Mutating a nanobody against a DDE domain-containing protein

The target is a DDE domain-containing protein from unclassified Candidatus Bathyarchaeota.

Target sequence: MPCSHEAVRLWVKKLGQVTVNVEAKHRRMVAVDETKVKADEWCYVWAAMDVDTREPLAVWVSWQRNILHAEAFLRRVLETCTNKPVILVDEGPWYPEALQALGLGWVHRTFGERNRVERWFRP

Starting nanobody, numbered sequentially along the chain: QVQLVESGGGLVQAGGSLRLSCTASGRTDSIYSMAWFRQAPGKEREFLATVNWGRGRTYYMDSVKGRFTISRDKGKNTVYLQMDSLKPEDTAVYYCTALVRDYPYNTYWGQGTQVTVSS

The two are predicted to dock like this:
């Protein structure tokens, strides 16, 4: 029985529960990232966090990394914001066009700011 | 699953117009958004435009803004791309895509339709 399949499902379910009732408020900067995880097949978990409050804001799980998923995920993030925050991202090619589509400003993570999604939500 | 079928491609002279259609079948109640991409010979696939399925919000890349119009008909499960003022550099295979609320979320692609713009 593949434990990683069920562990991924439970981890994603837990993230979904934490983000279900996030109150919309003004947010200065939101960090977003995605990580590749293995269940039966490889998939991607996208997550967002308010940089100032450390509050998890949204989760998205997808079979691909592309502009469409990035745009949809960022719209989910914006539902937790009363404003358009600055988005802190890594250098994924799917981010610039999705951010432009939503009228969002962004900055790249520096070396010291590089955090992976799994590290944000480790117990 | 969602299946996508494009139509409306063809040969057209520069300055002309074409209207592409893409009809979705299968689990169409789960469509989140639809989009058009294109790929010219020897180039990477290029995102062009998207429309949100619920509210109908659209976005266009600068390369086609003002010349191309994306629209949808929810009743027919169809997305359209009206292409006006066509240029030879618009020659490409045009792909329809759908972002679907599966778990995990999924992107489906059509087989593509050729558009050729002669000078």
């Amino acid at each position: 029985m593949p434990c990683s399949h069920e562990a991924v499902r439970l981890w994603v379910k837990k993230l979904g529960q934490v983000t279900v009732n996030v109150e919309a408020k003004h947010r200065r900067m939101v960090a977003v990232d995605e990580t590749k995880v293995k269940a039966d097949e490889w998939c991607y978990v996208w997550a967002a966090m308010d940089v100032d409050t450390r509050e998890p804001l949204a989760v998205w799980v997808s079979w691909q990394r592309n502009i469409l998923h990035a745009e949809a995920f960022l719209r989910r993030v914006l539902e937790t914001c009363t404003n358009k925050p600055v988005i802190l991202v890594d250098e994924g090619p799917w981010y610039p066009e999705a951010l432009q589509a939503l009228g969002l400003g962004w900055v790249h993570r520096t070396f010291g700011e590089r955090n992976r999604v799994e590290r944000w939500f480790r117990p | 699953q969602v299946q996508l079928v494009e139509s409306g491609g063809g040969l057209v002279q520069a300055g002309g117009s074409l209207r592409l259609s893409c009809t979705a079948s299968g689990r169409t109640d789960s469509i989140y958004s639809m989009a058009w991409f294109r790929q010219a010979p020897g180039k990477e696939r290029e995102f062009l435009a998207t429309v949100n399925w619920g509210r109908g919000r659209t976005y266009y890349m600068d390369s086609v803004k003002g010349r191309f119009t994306i629209s949808r008909d929810k009743g027919k499960n169809t997305v359209y791309l009206q292409m006006d003022s066509l240029k030879p550099e618009d020659t490409a295979v045009y792909y329809c895509t759908a972002l679907v609320r599966d778990y995990p979320y999924n992107t489906y692609w059509g087989q593509g339709t050729q558009v050729t713009v002669s000078s």

Every structure and outcome here reflects how a prediction model sees the interface, and none is a laboratory measurement.

1. Q: Does Pro104→Ala sacrifice predicted binding strength? A: Yes, a great deal of it. In the starting binder, this CDR3 proline rests against the target's Cys43, Val61, Ser62 and Trp63. With alanine, no reliable bound structure emerges. Proline both supplies a compact nonpolar surface and restricts the backbone, so it may hold the loop in a shape that fits here.

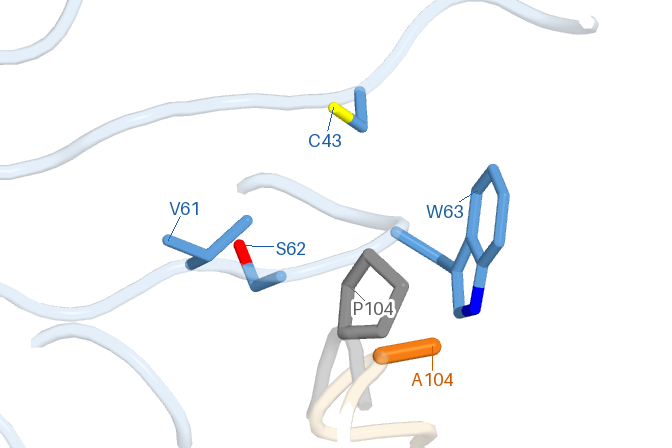
Pro104→Ala laid onto the starting pose near target Cys43, Val61, Ser62 and Trp63, with the old side chain gray, the new one orange and target residues blue. Throughout, dashed lines are the polar contacts of just the one model drawn; the text goes by what most predictions agree on, which may be fewer bonds.

2. Q: Does Tyr105→Ser make the binder bind better in the model? A: Yes, predicted binding goes up. The CDR3 tyrosine lies along target Trp60, Val61 and Ser62 and hydrogen-bonds to Arg76. Serine keeps the Trp60 contact and the backbone pairing with Val61 and Trp63, and adds a hydrogen bond to Val61's backbone. The main chain seems to matter more than the ring. This mutant becomes the parent sequence.

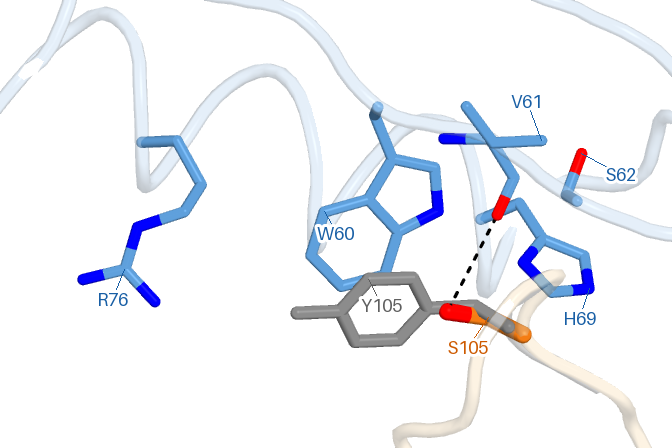
Tyr105→Ser beside target Trp60, Val61, Ser62, His69 and Arg76.

3. Q: Would you expect Tyr59→Ser/Thr107→Asp to help the binder engage? A: Yes, it is predicted to help. In CDR2, Ser59 retains tyrosine's hydrogen bond to target Arg75 and its contact with Ala101, but leaves Leu102. In CDR3, Asp107 preserves threonine's hydrogen bonds to target Gln64 and Asn66, which a carboxylate may accept more strongly. The binder's Thr50 and Met61 also reach target Glu71 and Gln100, respectively. Either mutation could be responsible, and both join the parent sequence.

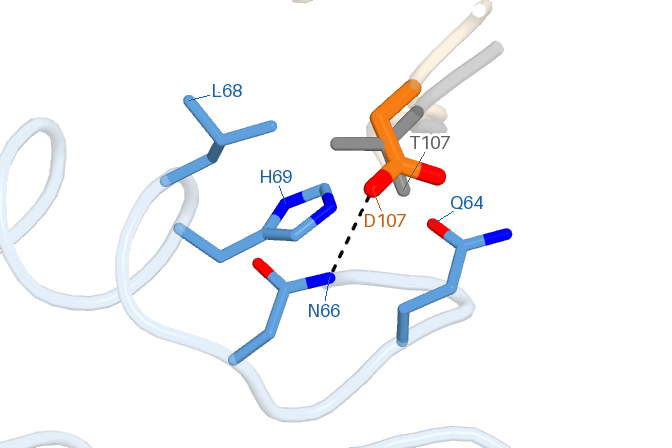
Thr107→Asp beside target Gln64, Asn66, Leu68 and His69.

4. Q: How does predicted binding shift, if at all, with Tyr32→Arg/Ser105→Ala? A: It hardly shifts. In CDR1, Arg32 still touches target Trp60, but loses Ala72 and brings positive charge near Arg76. Ala105 gives up serine's side-chain hydrogen bonds while keeping the backbone pairing. New hydrogen bonds from the binder's Pro104 backbone to target Trp63, and from its Asp107 to target His69, may compensate. The parent sequence stays.

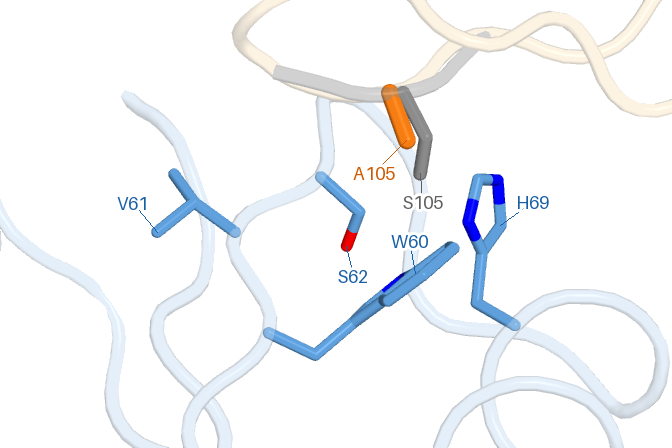
Ser105→Ala beside target Trp60, Val61, Ser62 and His69.

5. Q: Would Arg57→Trp hurt the binder's modelled grip? A: No, binding should hold steady. This CDR2 arginine only grazes target Arg75, whereas tryptophan lies against both Arg75 and Glu79. The added contact brings no clear gain, perhaps because it sits at the edge of the interface, and the mutation is not kept.

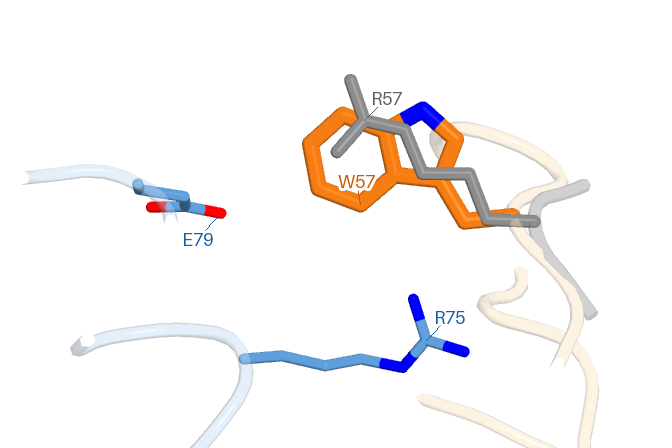
Arg57→Trp beside target Arg75 and Glu79.

6. Q: Does Ser105→His/Asp107→Gly cost predicted strength? A: Yes, heavily, and the model cannot place the binder with confidence. In the parent sequence, Ser105 pairs with the target strand, while Asp107 hydrogen-bonds to target Gln64 and Asn66 and touches Leu68. Glycine removes that side chain and may loosen the loop, while histidine adds bulk nearby. This mutant alone cannot separate the effects.

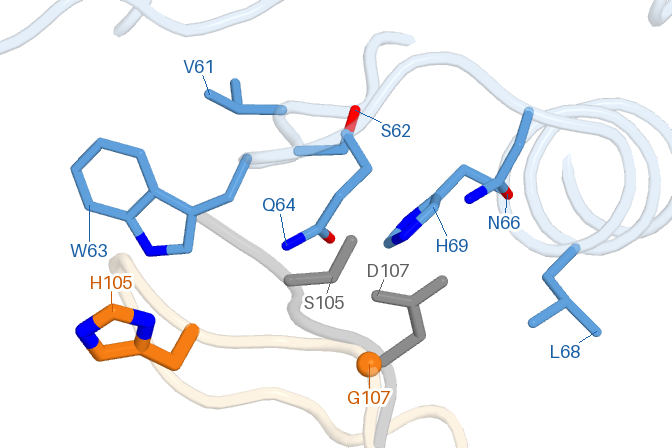
Ser105→His/Asp107→Gly laid onto the parent pose near target Val61, Trp63, Gln64, Asn66 and His69.

7. Q: Does Ser59→Trp/Leu99→Asn improve modelled binding? A: No, it is predicted to bind far worse, with no dependable complex to inspect. The parent's Ser59 hydrogen-bonds to target Arg75, and its Leu99, in CDR3, touches target His69. A bulky indole could disrupt the first site, and a polar amide could be a poor substitute for leucine at the second.

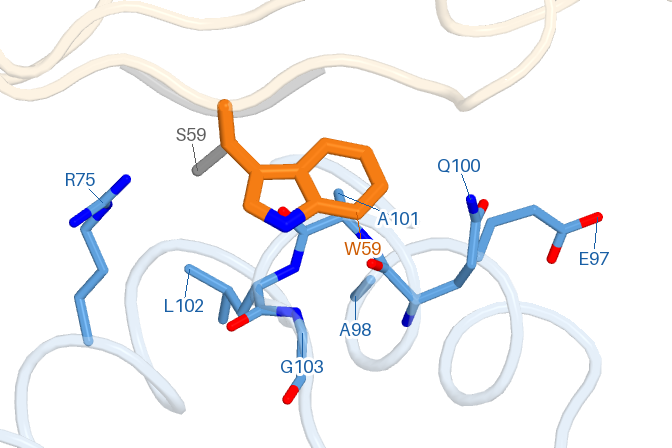
Ser59→Trp laid onto the parent pose near target Arg75, Gln100, Ala101 and Leu102.

8. Q: Would you expect Arg101→Asp/Pro104→Tyr to help engagement? A: No, it is predicted to hinder it severely, leaving the binder's placement uncertain. The parent's Arg101, in CDR3, touches target Trp60 and sits near the similarly charged Arg76, so an acid looks reasonable. But Pro104 is lost from its seat against the target strand. Since replacing that proline alone is so damaging, it is the likelier cause.

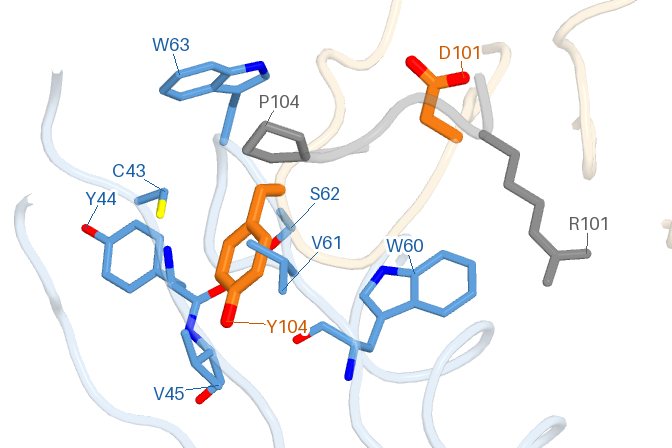
Arg101→Asp/Pro104→Tyr laid onto the parent pose near target Cys43, Trp60, Val61, Ser62 and Trp63.

9. Q: Which way, if any, does Tyr32→Val/Ser59→Phe move predicted binding? A: Sharply downward. Val32 makes no lasting target contact where tyrosine meets Trp60 and Ala72. Phe59 touches target Gln100 and Ala101 but cannot supply serine's hydrogen bond to Arg75. The binder settles differently, and its Thr50, Met61 and Asp62 lose contacts with target Glu71 or Gln100. Both mutations may contribute.

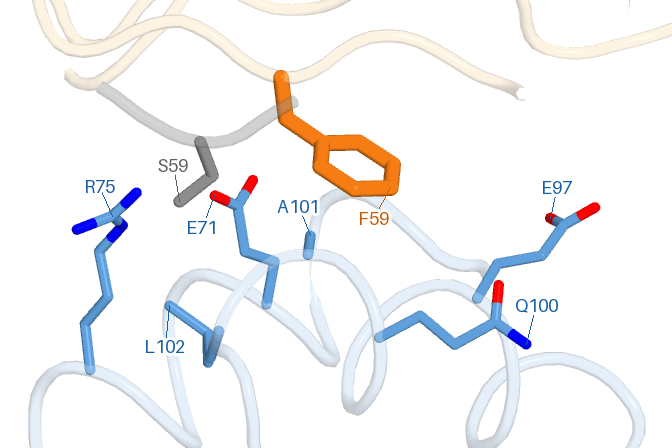
Ser59→Phe beside target Glu71, Arg75, Gln100 and Ala101.

10. Q: Would Tyr103→Met/Ser105→His weaken the modelled grip? A: No, it should stay about the same. In CDR3, Met103 takes over tyrosine's contact with target Val61. His105 keeps the backbone pairing and leans on target Trp60 and Ser62, though serine's hydrogen bonds to Trp60 and His69 disappear. Histidine is tolerated here, which points toward Asp107→Gly as the trouble in mutant 6. The parent sequence is unchanged.

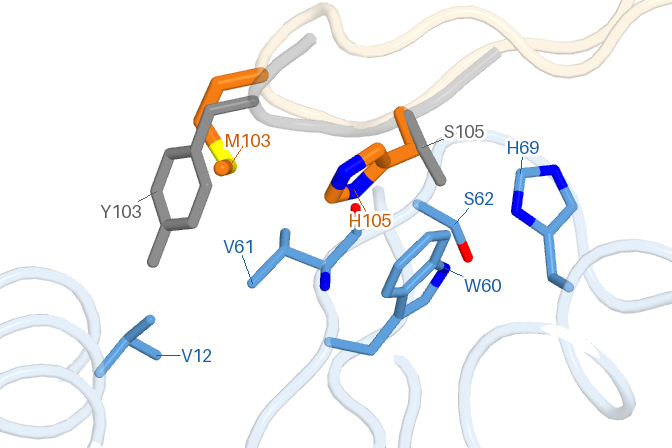
Tyr103→Met/Ser105→His beside target Val12, Trp60, Val61, Ser62 and His69.

11. Q: Does Ser105→Pro/Asn106→Ser sacrifice computed binding strength? A: Yes, drastically, and no trustworthy binding arrangement remains. Proline lacks an amide hydrogen, so it probably breaks the backbone pairing of binder position 105 with target Val61 and Trp63. Shortening the neighboring Asn106 also puts its contact with target Trp63 and its hydrogen bond to Gln64 at risk.

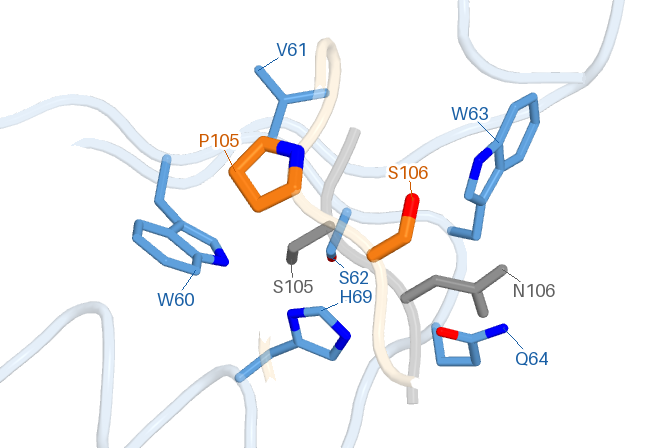
Ser105→Pro/Asn106→Ser beside target Trp60, Val61, Trp63 and Gln64.

12. Q: Does Leu99→Val/Arg101→Glu make for better predicted binding? A: Yes, it goes up. Val99 trades leucine's contact with target His69 for the hydrophobic Trp60 and Leu68. Glu101 still touches target Trp60 and turns a likely repulsion from Arg76 into a salt bridge. The binder's Tyr32 also gains a hydrogen bond to the backbone of target Ala72 and contact with Arg75. Charge matching is an appealing explanation, but neither mutation is tested alone. Both enter the parent sequence.

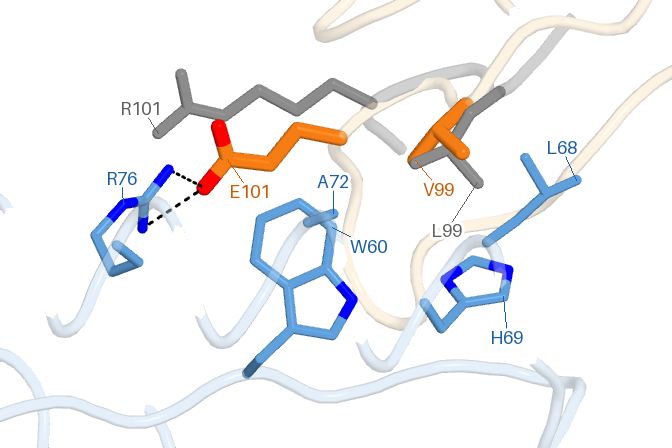
Leu99→Val/Arg101→Glu beside target Trp60, Leu68, His69, Ala72 and Arg76.

13. Q: Should Arg57→Lys/Asp107→Ser help the binder engage? A: No, the model expects it to hinder engagement. Lys57 retains arginine's backbone hydrogen bond to target Arg75. Ser107 hydrogen-bonds to target Gln64, but loses the hydrogen bonds that aspartate now makes to Asn66 and His69. That suggests this polar patch is better served by a carboxylate than by a short hydroxyl side chain.

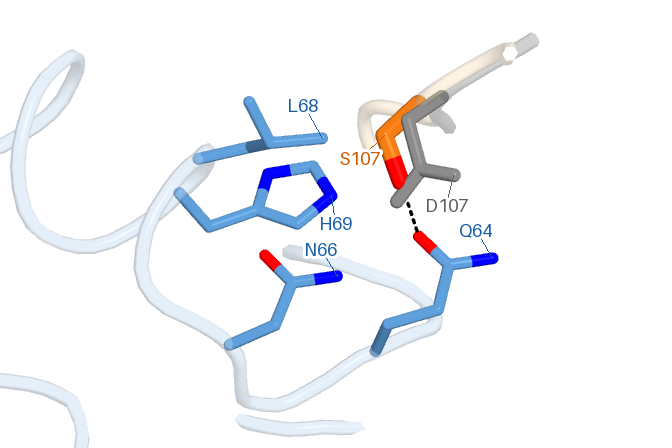
Asp107→Ser beside target Gln64, Asn66, Leu68 and His69.

14. Q: How does predicted binding respond to Pro104→Trp/Asp107→Gln? A: It falls steeply. Trp104 reaches new target residues, His5, Val8 and Arg9, but loses proline's contact with Ser62 and the backbone hydrogen bond to Trp63. Gln107 keeps a hydrogen bond to target Asn66 while losing Gln64 and His69. The extra surface apparently cannot make up for disturbing the loop's original fit.

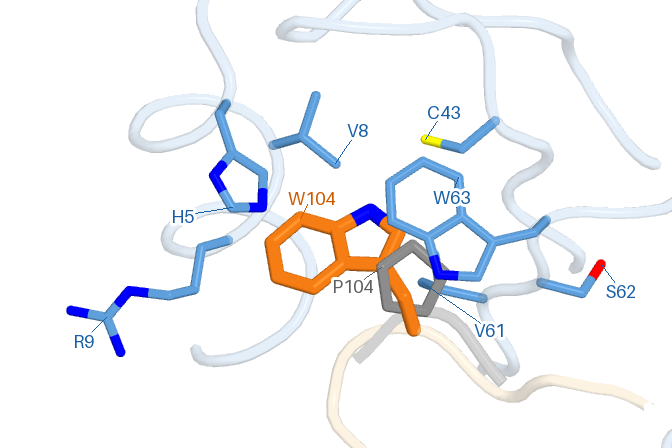
Pro104→Trp beside target His5, Val8, Arg9, Val61, Ser62 and Trp63.

15. Q: Would Ser59→Tyr hurt the binder's grip? A: Yes, it is predicted to weaken it. Restoring the original tyrosine adds packing against target Arg75 and Leu102, but removes serine's hydrogen bonds to Glu71 and Arg75. The binder's Asp62 also loses its hydrogen bond to target Gln100. This single mutation shows that serine earns its place, probably because a small polar group fits between the charged side chains.

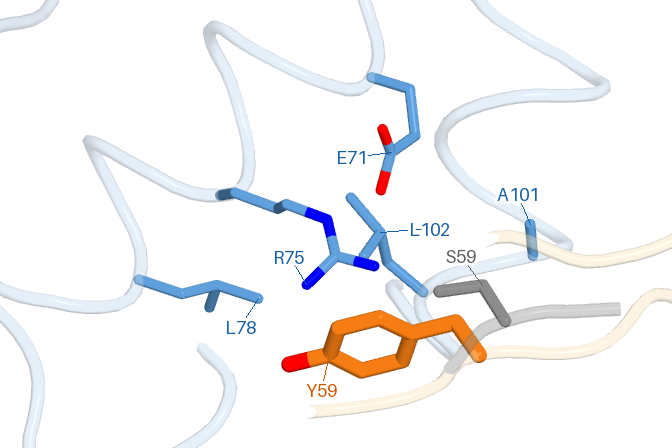
Ser59→Tyr beside target Glu71, Arg75, Ala101 and Leu102.

16. Q: Does Tyr32→Asp/Val99→Lys give up predicted strength? A: Yes, by a wide margin, and the model finds no convincing complex. In the parent sequence, Tyr32 covers target Trp60, Ala72 and Arg75, while Val99 sits against Trp60 and Leu68. Putting charges on this largely nonpolar patch probably costs both packing and favorable interactions with water.

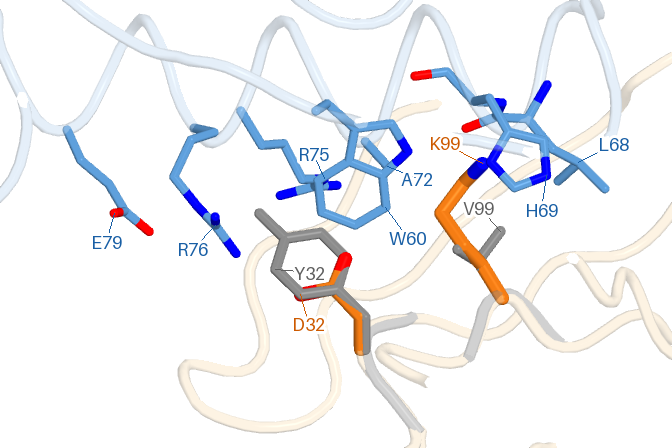
Tyr32→Asp/Val99→Lys laid onto the parent pose near target Trp60, Leu68, Ala72 and Arg75.

17. Q: Does Ser59→Lys/Ser105→Arg make the modelled binder bind better? A: No, predicted binding is worse. Lys59 loses serine's hydrogen bonds to target Glu71 and Arg75 and approaches Lys84. Arg105 maintains the backbone pairing but lies near target Arg76. Each mutation sets one positive charge beside another, so repulsion may add to the cost of the missing hydrogen bonds.

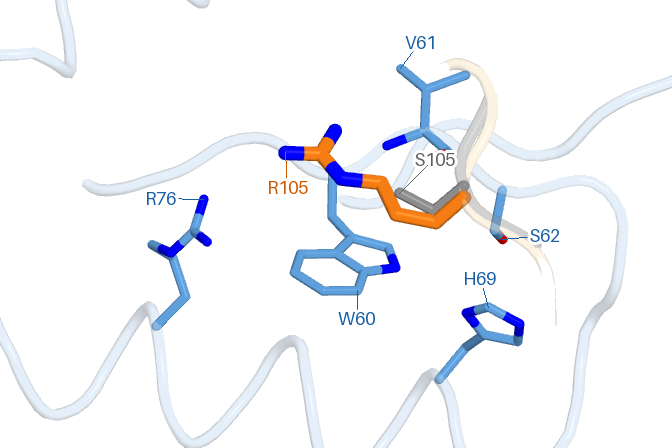
Ser105→Arg beside target Trp60, Val61, Ser62, His69 and Arg76.

18. Q: Would you expect Ala35→Pro/Arg57→Lys to help engagement? A: No, predicted engagement seems unaffected. At the end of CDR1, Pro35 makes fuller contact with target Leu68 than alanine does, while Lys57 loses the backbone hydrogen bond to target Arg75 and only brushes it. These small changes may offset each other, and neither is kept. Lysine's apparent harmlessness also points to Asp107→Ser as the cost in mutant 13.

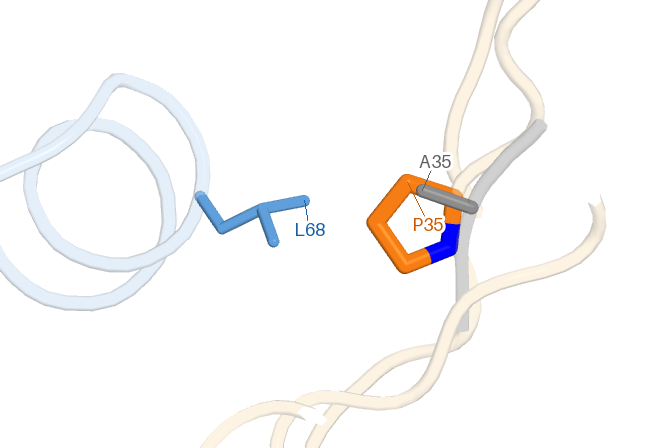
Ala35→Pro beside target Leu68.

The best design overall is mutant 12, which carries Tyr59→Ser/Leu99→Val/Arg101→Glu/Tyr105→Ser/Thr107→Asp. It has a confidently modelled interface and is predicted to bind far better than the starting nanobody.

Final sequence: QVQLVESGGGLVQAGGSLRLSCTASGRTDSIYSMAWFRQAPGKEREFLATVNWGRGRTSYMDSVKGRFTISRDKGKNTVYLQMDSLKPEDTAVYYCTAVVEDYPSNDYWGQGTQVTVSS

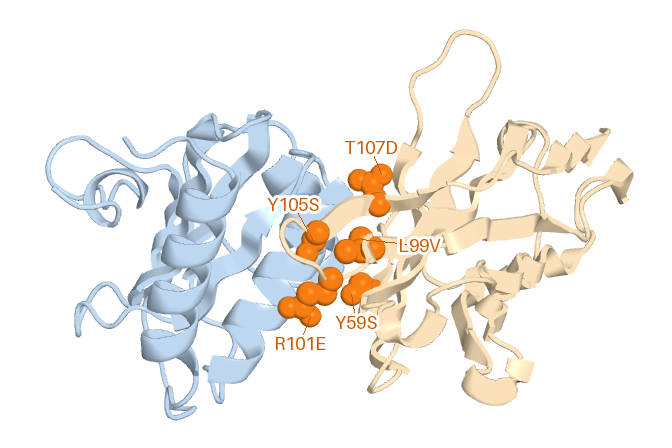
The final complex, with the target pale blue, the binder pale orange and side chains that differ from the start as orange spheres.

So what does this target want? The predictions favor a CDR3 that pairs its backbone with target Val61 and Trp63. That means proline at binder position 104, followed by a residue with an amide hydrogen at 105. Serine is favored there, with alanine and histidine tolerated in the combinations tried. Next, binder Asn106 hydrogen-bonds to target Gln64, and aspartate at 107 suits target Asn66 and His69.

Around target Trp60, Leu68 and Ala72, the predictions favor nonpolar cover from binder Tyr32 and Val99, with framework Phe37 and Trp109 also meeting Leu68. They favor a small serine at binder position 59 for target Glu71 and Arg75, and glutamate at 101, introduced together with Val99, opposite target Arg76. Binder positions 57 and 103 appear more forgiving.

The predictions argue against replacing the binder's Pro104 or Asp107, putting proline at 105, enlarging 59, or making 99 polar. Positive charge near target Arg76 is sometimes tolerated, but looks less suitable than an acid. Larger side chains that simply touch more of the target bring no predicted gain in these mutants.